The target is a DUF1858 domain-containing protein from a Nitrospirota bacterium. The site of interest spans helices and a loop, with a hydrophobic patch bordered by charged side chains.

Target sequence: MLYNMPVPDGINADTKVSTLFREYPETIDYLLSLGLCECKDTIVMALKEVAKEKGMDLDKLLREVKSRVR

Starting design, an 81-residue minibinder: SDERKDAIRALIRRARELIRAYTGDSEAGRPVLKAVRQAMRRARRLLRRAEEGEVDEEDLEEAMVRLLIAIHRLKKLLRDS

The binder lays its third helix across the target's F21, I28, L32 and I43, with target S18, R22, D29, E38 and K40 around them. Each candidate below makes a few swaps in the running best, which at first is the starting design. Nothing here is measured: both structures and outcomes are computed predictions.

## Candidate 1: E61L, L68I

Binder E61 packs against target S18 and I43, hydrogen-bonds to S18 and forms a salt bridge with R22, while binder L68 rests on target F21 and R22. Should E61L with L68I bind worse than the start?

No, it is predicted to bind better, and it becomes the running best. L61 gives up the polar bonds but keeps the packing, and I68 has the same neighbours as before. Leucine may suit the greasy target I43 better than glutamate does, though either swap could be responsible.

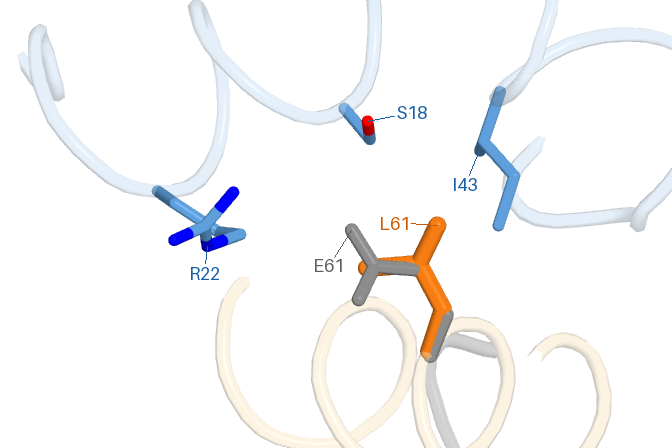
E61L beside target S18, R22 and I43, with the old side chain gray, the new one orange and target residues blue. Dashes in these pictures mark polar contacts in a single prediction; the description keeps to bonds found in a majority of the models.

## Candidate 2: E62D, I69L, H72Y

Binder E62 lies against target K40, and I69 against target F21, L32 and E38. Binder H72 touches target I28 and hydrogen-bonds to D29. Do E62D, I69L and H72Y gain or lose affinity?

They lose a great deal of predicted affinity. D62 hardly reaches K40, and L69 trades target L32 for I28. Y72 keeps the hydrogen bond, and binder R73 gains a salt bridge to target E38, so the altered packing at 62 or 69 seems the likelier cost.

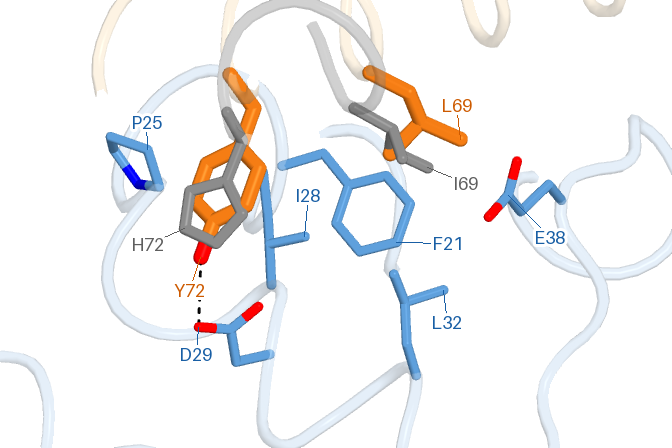
I69L and H72Y with target F21, I28, D29, L32 and E38.

## Candidate 3: R4Y, E58L, R66K

Binder R4, in the first helix, has no stable target contact. Binder E58 leans on target K40, and R66 packs and forms a salt bridge with target E38. What are R4Y, E58L and R66K likely to do to binding?

The prediction is a large gain, and all three carry forward in the new running best. L58 touches target I43 as well as K40, Y4 grazes target R22, and K66 stays on E38 without the salt bridge. Extra hydrophobic packing at 58 is a plausible reason, but no swap is tested alone.

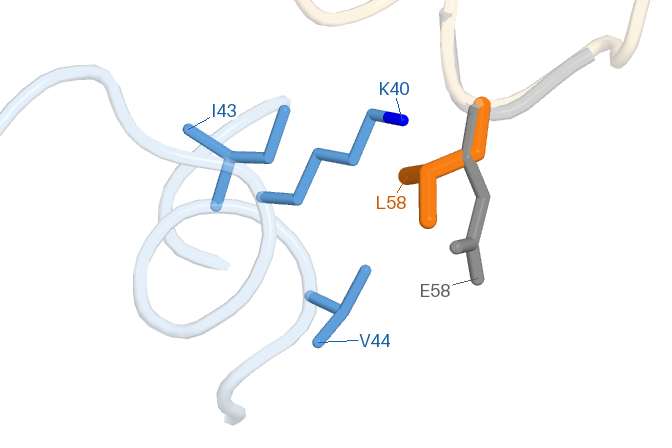
E58L with target K40, I43 and V44.

## Candidate 4: L58H, I69F

Binder L58 now covers target K40 and I43, while I69 sits among target F21, L32 and E38. Should L58H with I69F bind worse than the running best?

Yes, far worse by prediction. The binder cannot be placed reliably, so there are no new contacts to read. Histidine may be too polar for its spot, or phenylalanine too bulky.

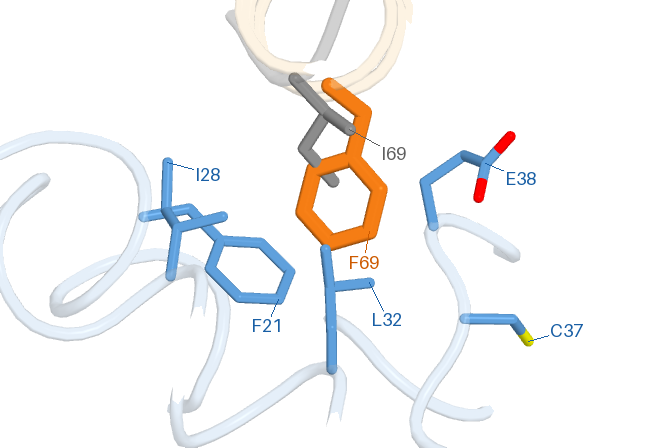
I69F with target F21, I28, L32 and E38.

## Candidate 5: D59E, I68V

Binder D59 forms a salt bridge with target K40, and I68 rests on target F21 and R22. Does affinity rise or fall with D59E and I68V?

Predicted affinity falls. E59 loses the bridge and only brushes K40, while V68 skims target F21 and I28. Glutamate keeps the charge, but its extra carbon may misplace it, and valine offers less surface for packing.

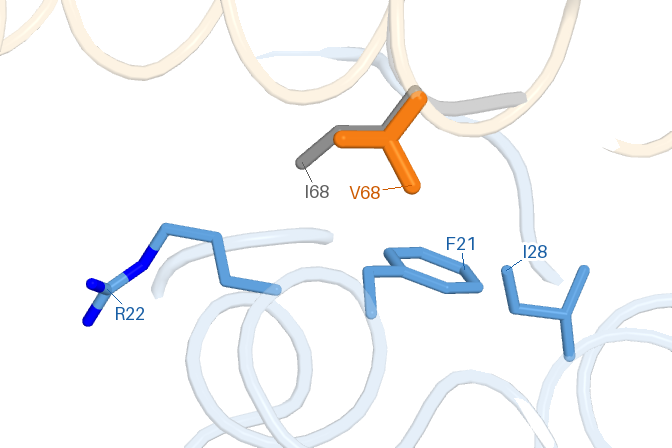
I68V with target F21, R22 and I28.

## Candidate 6: Y4H, E62Q, I69Q

Binder Y4 grazes target R22, E62 lies along target K40, and I69 meets target F21, L32 and E38. How are Y4H, E62Q and I69Q likely to affect binding?

They are expected to weaken it sharply, and no dependable binding arrangement emerges. A polar amide in the hydrophobic patch could be costly, as could removing a negative charge beside K40.

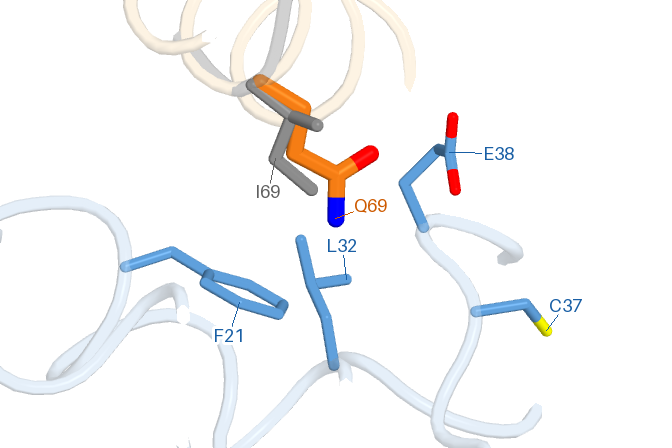
I69Q, with the variant overlaid on the earlier design's pose, near target F21, L32 and E38.

## Candidate 7: L58N, E62D

Binder L58 and E62 both touch target K40, and L58 also reaches target I43. Should we expect weaker binding from L58N with E62D?

Yes, the modelled binding is much weaker. Both new residues still touch K40, and binder K66 adds a hydrogen bond to the backbone of target E38, but N58 loses I43. That missing hydrophobic contact may matter, although the shorter acid at 62 could share the blame.

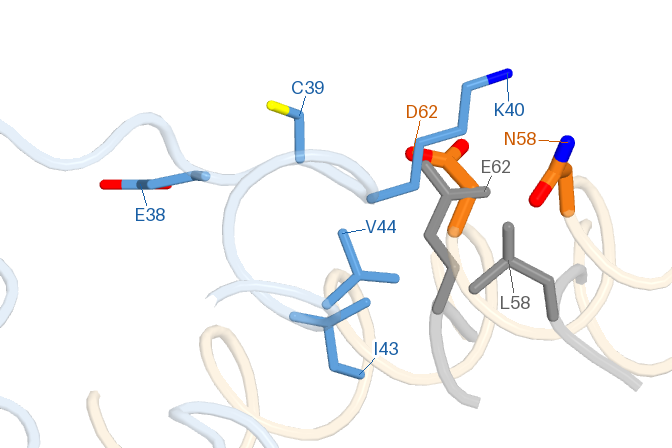
L58N and E62D with target E38, K40, I43 and V44.

## Candidate 8: Y4F, M64F

Binder M64 packs against target R22, which binder Y4 touches lightly. Do Y4F and M64F gain or lose affinity?

They lose heavily in the prediction. F64 still lies on R22, while F4 has no lasting contact. Such small contact changes do not explain so large a drop.

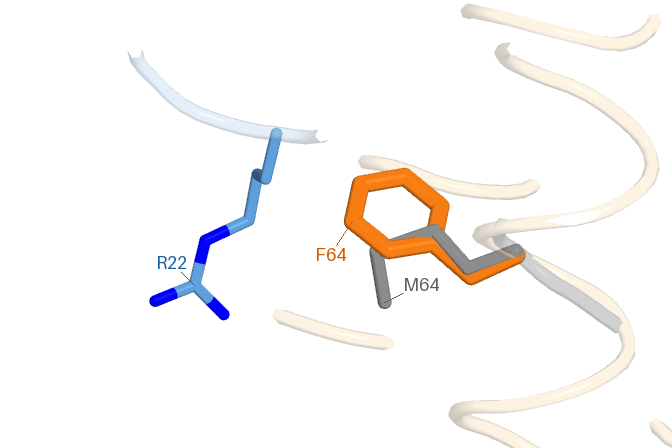
M64F with target R22.

## Candidate 9: Y4H, L58M, E62I

Binder Y4 brushes target R22, L58 covers target K40 and I43, and E62 also meets K40. What will Y4H, L58M and E62I probably do to binding?

They are predicted to diminish it. H4 still brushes R22, M58 trades I43 for target V44, and I62 touches K40 and I43. Binder D59 loses its salt bridge to K40, so poorer charge pairing around that lysine may contribute.

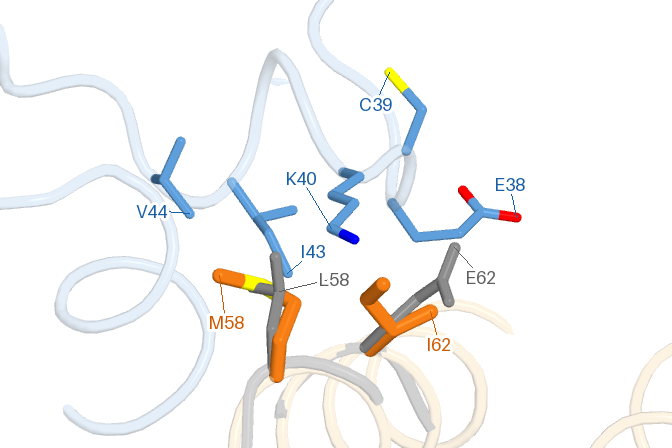
L58M and E62I with target E38, K40, I43 and V44.

## Candidate 10: I68T, I69V, R73K

Binder I68 contacts target F21 and R22, I69 contacts target F21, L32 and E38, and R73 just reaches that same L32. Should I68T, I69V and R73K bind worse than the running best?

No, predicted binding is about the same, and the running best stays. T68 skims target F21 and I28, V69 exchanges L32 for I28, and K73 still grazes L32. Binder V65 picks up target R22. Threonine and valine branch like isoleucine, which may help the helix settle with little disruption.

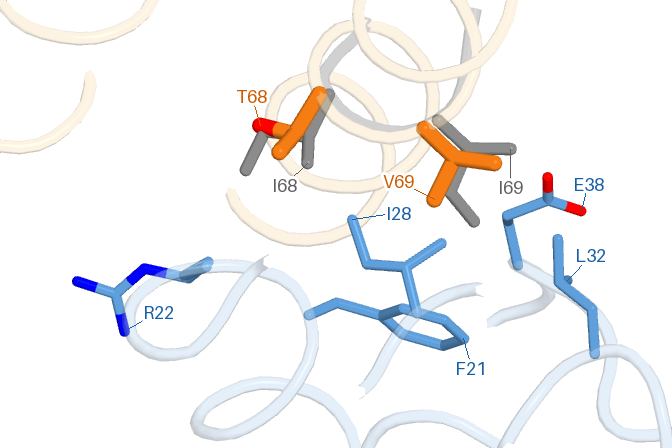
I68T and I69V with target F21, R22, I28, L32 and E38.

## Candidate 11: D59Q, L61S, E62L

Target K40 has a salt bridge to binder D59 and packs against binder E62, while binder L61 lies on target S18 and I43. Is affinity gained or lost with D59Q, L61S and E62L?

Much of the computed affinity is lost. Q59 and S61 make only glancing contacts, and binder V65 leaves target E38. L62 spreads over target C39, K40 and I43, and binder K66 and K76 add contacts, but these apparently cannot replace the lost charge pairing and leucine packing.

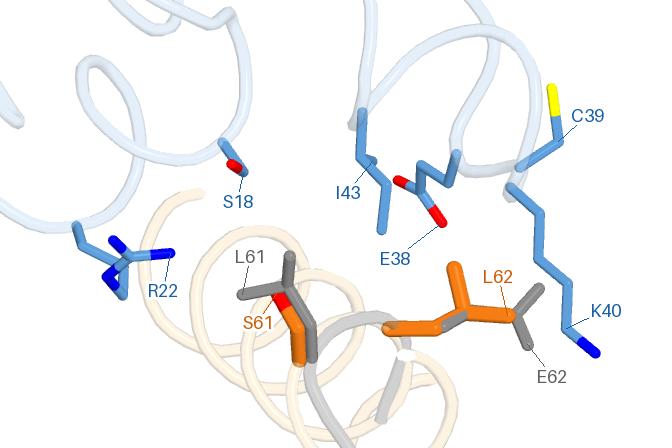
L61S and E62L with target S18, R22, C39, K40 and I43.

## Candidate 12: L58I, K66E, I68P

Binder L58 sits on target K40 and I43, K66 on target E38, and I68 on target F21 and R22. What is the likely effect of L58I, K66E and I68P?

Predicted binding drops steeply, leaving no trustworthy placement. Proline lacks the backbone hydrogen a helix needs and may distort the binding helix, while E66 may repel target E38.

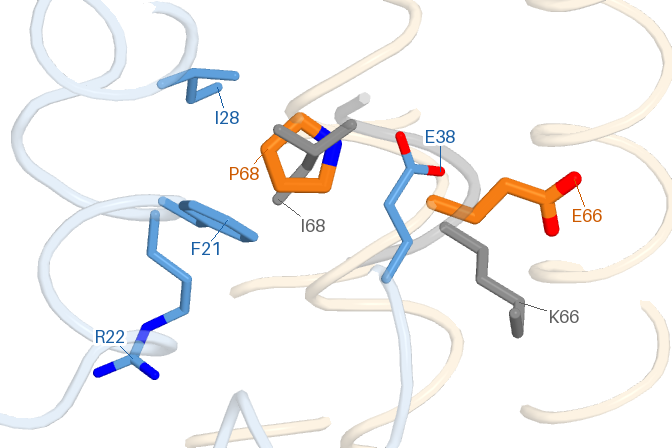
K66E and I68P with target F21, R22, I28 and E38.

## Candidate 13: L58K, I68V, I69P

Binder L58 touches target K40 and I43. Binder I68 and I69 share target F21, with the former also on R22 and the latter on L32 and E38. Should L58K, I68V and I69P weaken binding?

Yes, greatly, according to the prediction. The binder shifts to a different pose, in which V68 meets target L32 and neither K58 nor P69 holds a contact. Proline may disrupt the helix, and lysine may be repelled by target K40.

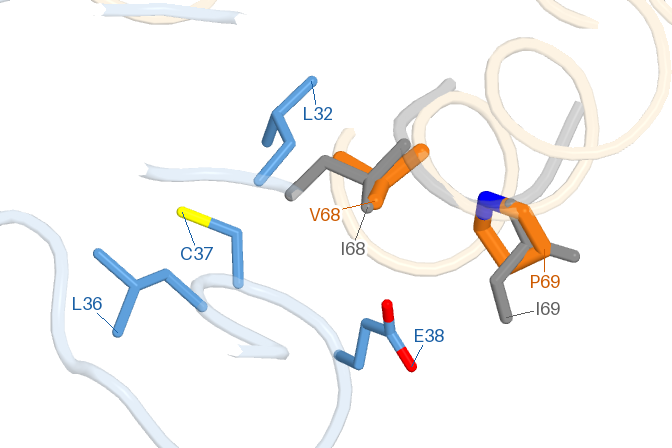
I68V and I69P, with the old binder overlaid on the new pose, near target L32, L36, C37 and E38.

## Candidate 14: M64E, I68V

Binder M64 and I68 both touch target R22, and I68 also meets target F21. Does M64E with I68V gain or lose affinity?

Neither: predicted affinity is conserved, and the running best is unchanged. E64 keeps the packing and adds a salt bridge to R22, binder Y4 settles against R22, and V68 only skims target F21 and I28. The gains may offset the looser fit at 68, or both swaps may matter little.

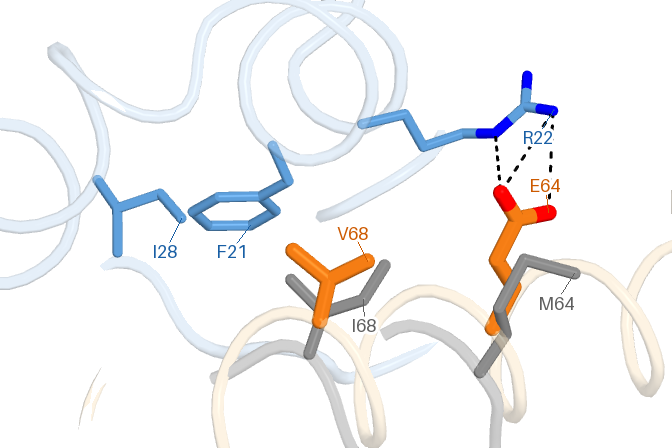
M64E and I68V with target F21, R22 and I28.

## Candidate 15: L61N, E62R, I68V

Binder L61 rests on target S18 and I43, E62 on target K40, and I68 on target F21 and R22. What are L61N, E62R and I68V likely to do?

They are expected to reduce binding severely, and the binder's position becomes uncertain. Possible causes are a positive arginine beside K40 and a polar asparagine beside I43.

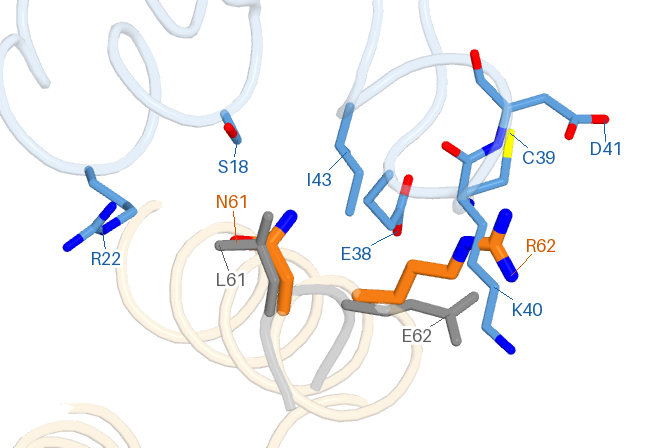
L61N and E62R, with the variant overlaid on the earlier design's pose, near target S18, R22, K40 and I43.

## Candidate 16: Y4L, L58M, I68V

Binder Y4 grazes target R22, L58 covers target K40 and I43, and I68 lies on target F21 and R22. Should Y4L, L58M and I68V bind worse than the running best?

Yes, modelled binding is far worse. L4 makes no consistent contact, M58 again trades I43 for target V44, and V68 keeps only F21. Several modest packing losses may be adding up.

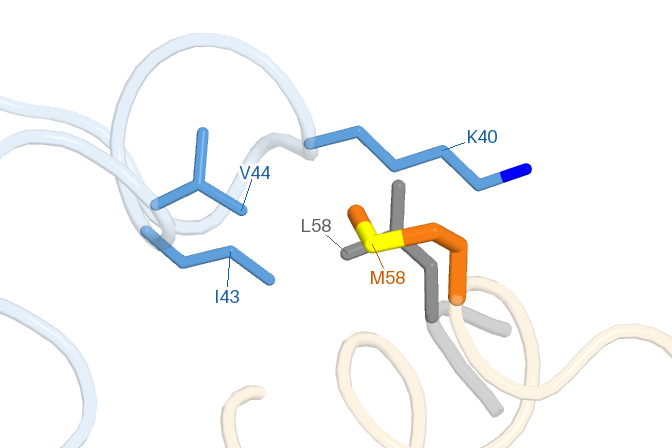
L58M with target K40, I43 and V44.

## Candidate 17: Y4R, D59E

Binder Y4 lightly touches target R22, and D59 forms its salt bridge with target K40. Does affinity go up or down with Y4R and D59E?

It goes down in the prediction. R4 has no stable contact, E59 scarcely reaches K40, and binder V65 loses target S18. As in candidate 5, the broken salt bridge is a reasonable suspect, though D59E again has company.

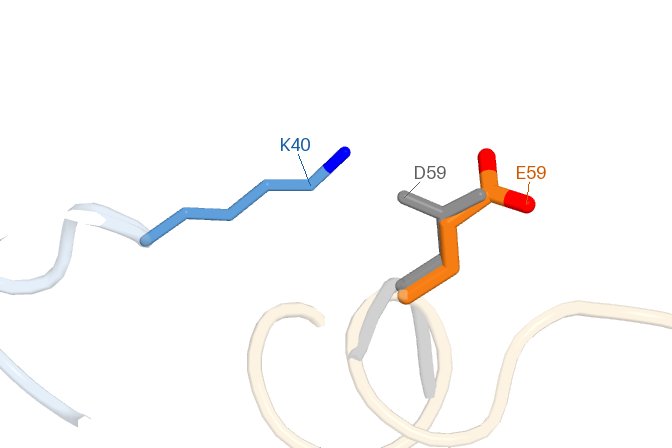
D59E with target K40.

## What this target wants

The overall best is candidate 3, which carries R4Y, E58L, E61L, R66K and L68I and is predicted to bind far better than the start.

Its sequence: SDEYKDAIRALIRRARELIRAYTGDSEAGRPVLKAVRQAMRRARRLLRRAEEGEVDELDLLEAMVKLIIAIHRLKKLLRDS

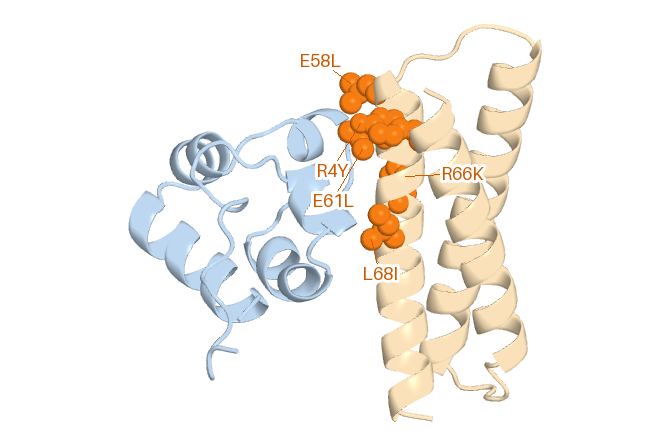
The whole final complex, with the target pale blue, the binder pale orange and side chains that differ from the start as orange spheres.

Because the swaps come in groups, lessons about single positions are inferences. The predictions favor an unbroken third helix with an aliphatic stripe: binder L58 and L61 on target I43, V65 between target I43 and F21, and I68 and I69 on target F21. Smaller branched residues at 68 and 69 are tolerated in some combinations.

Around that stripe, they favor complementary polar partners: binder D59 and E62 beside target K40, K66 beside target E38, and H72 and K76 at target D29. Binder position 64 faces target R22 and takes methionine or, alongside I68V, glutamate. Binder Y4 makes little contact, yet every candidate that replaces it fares worse, so keeping it is prudent.

The predictions argue against proline in the binding helix, polar residues at 58 or 61, and glutamine or a bulky ring at 69. They also disfavor placing like charges beside target K40 or E38. Even conservative swaps deserve caution near target K40, where every candidate that lengthens binder D59, shortens E62 or replaces L58 loses predicted affinity.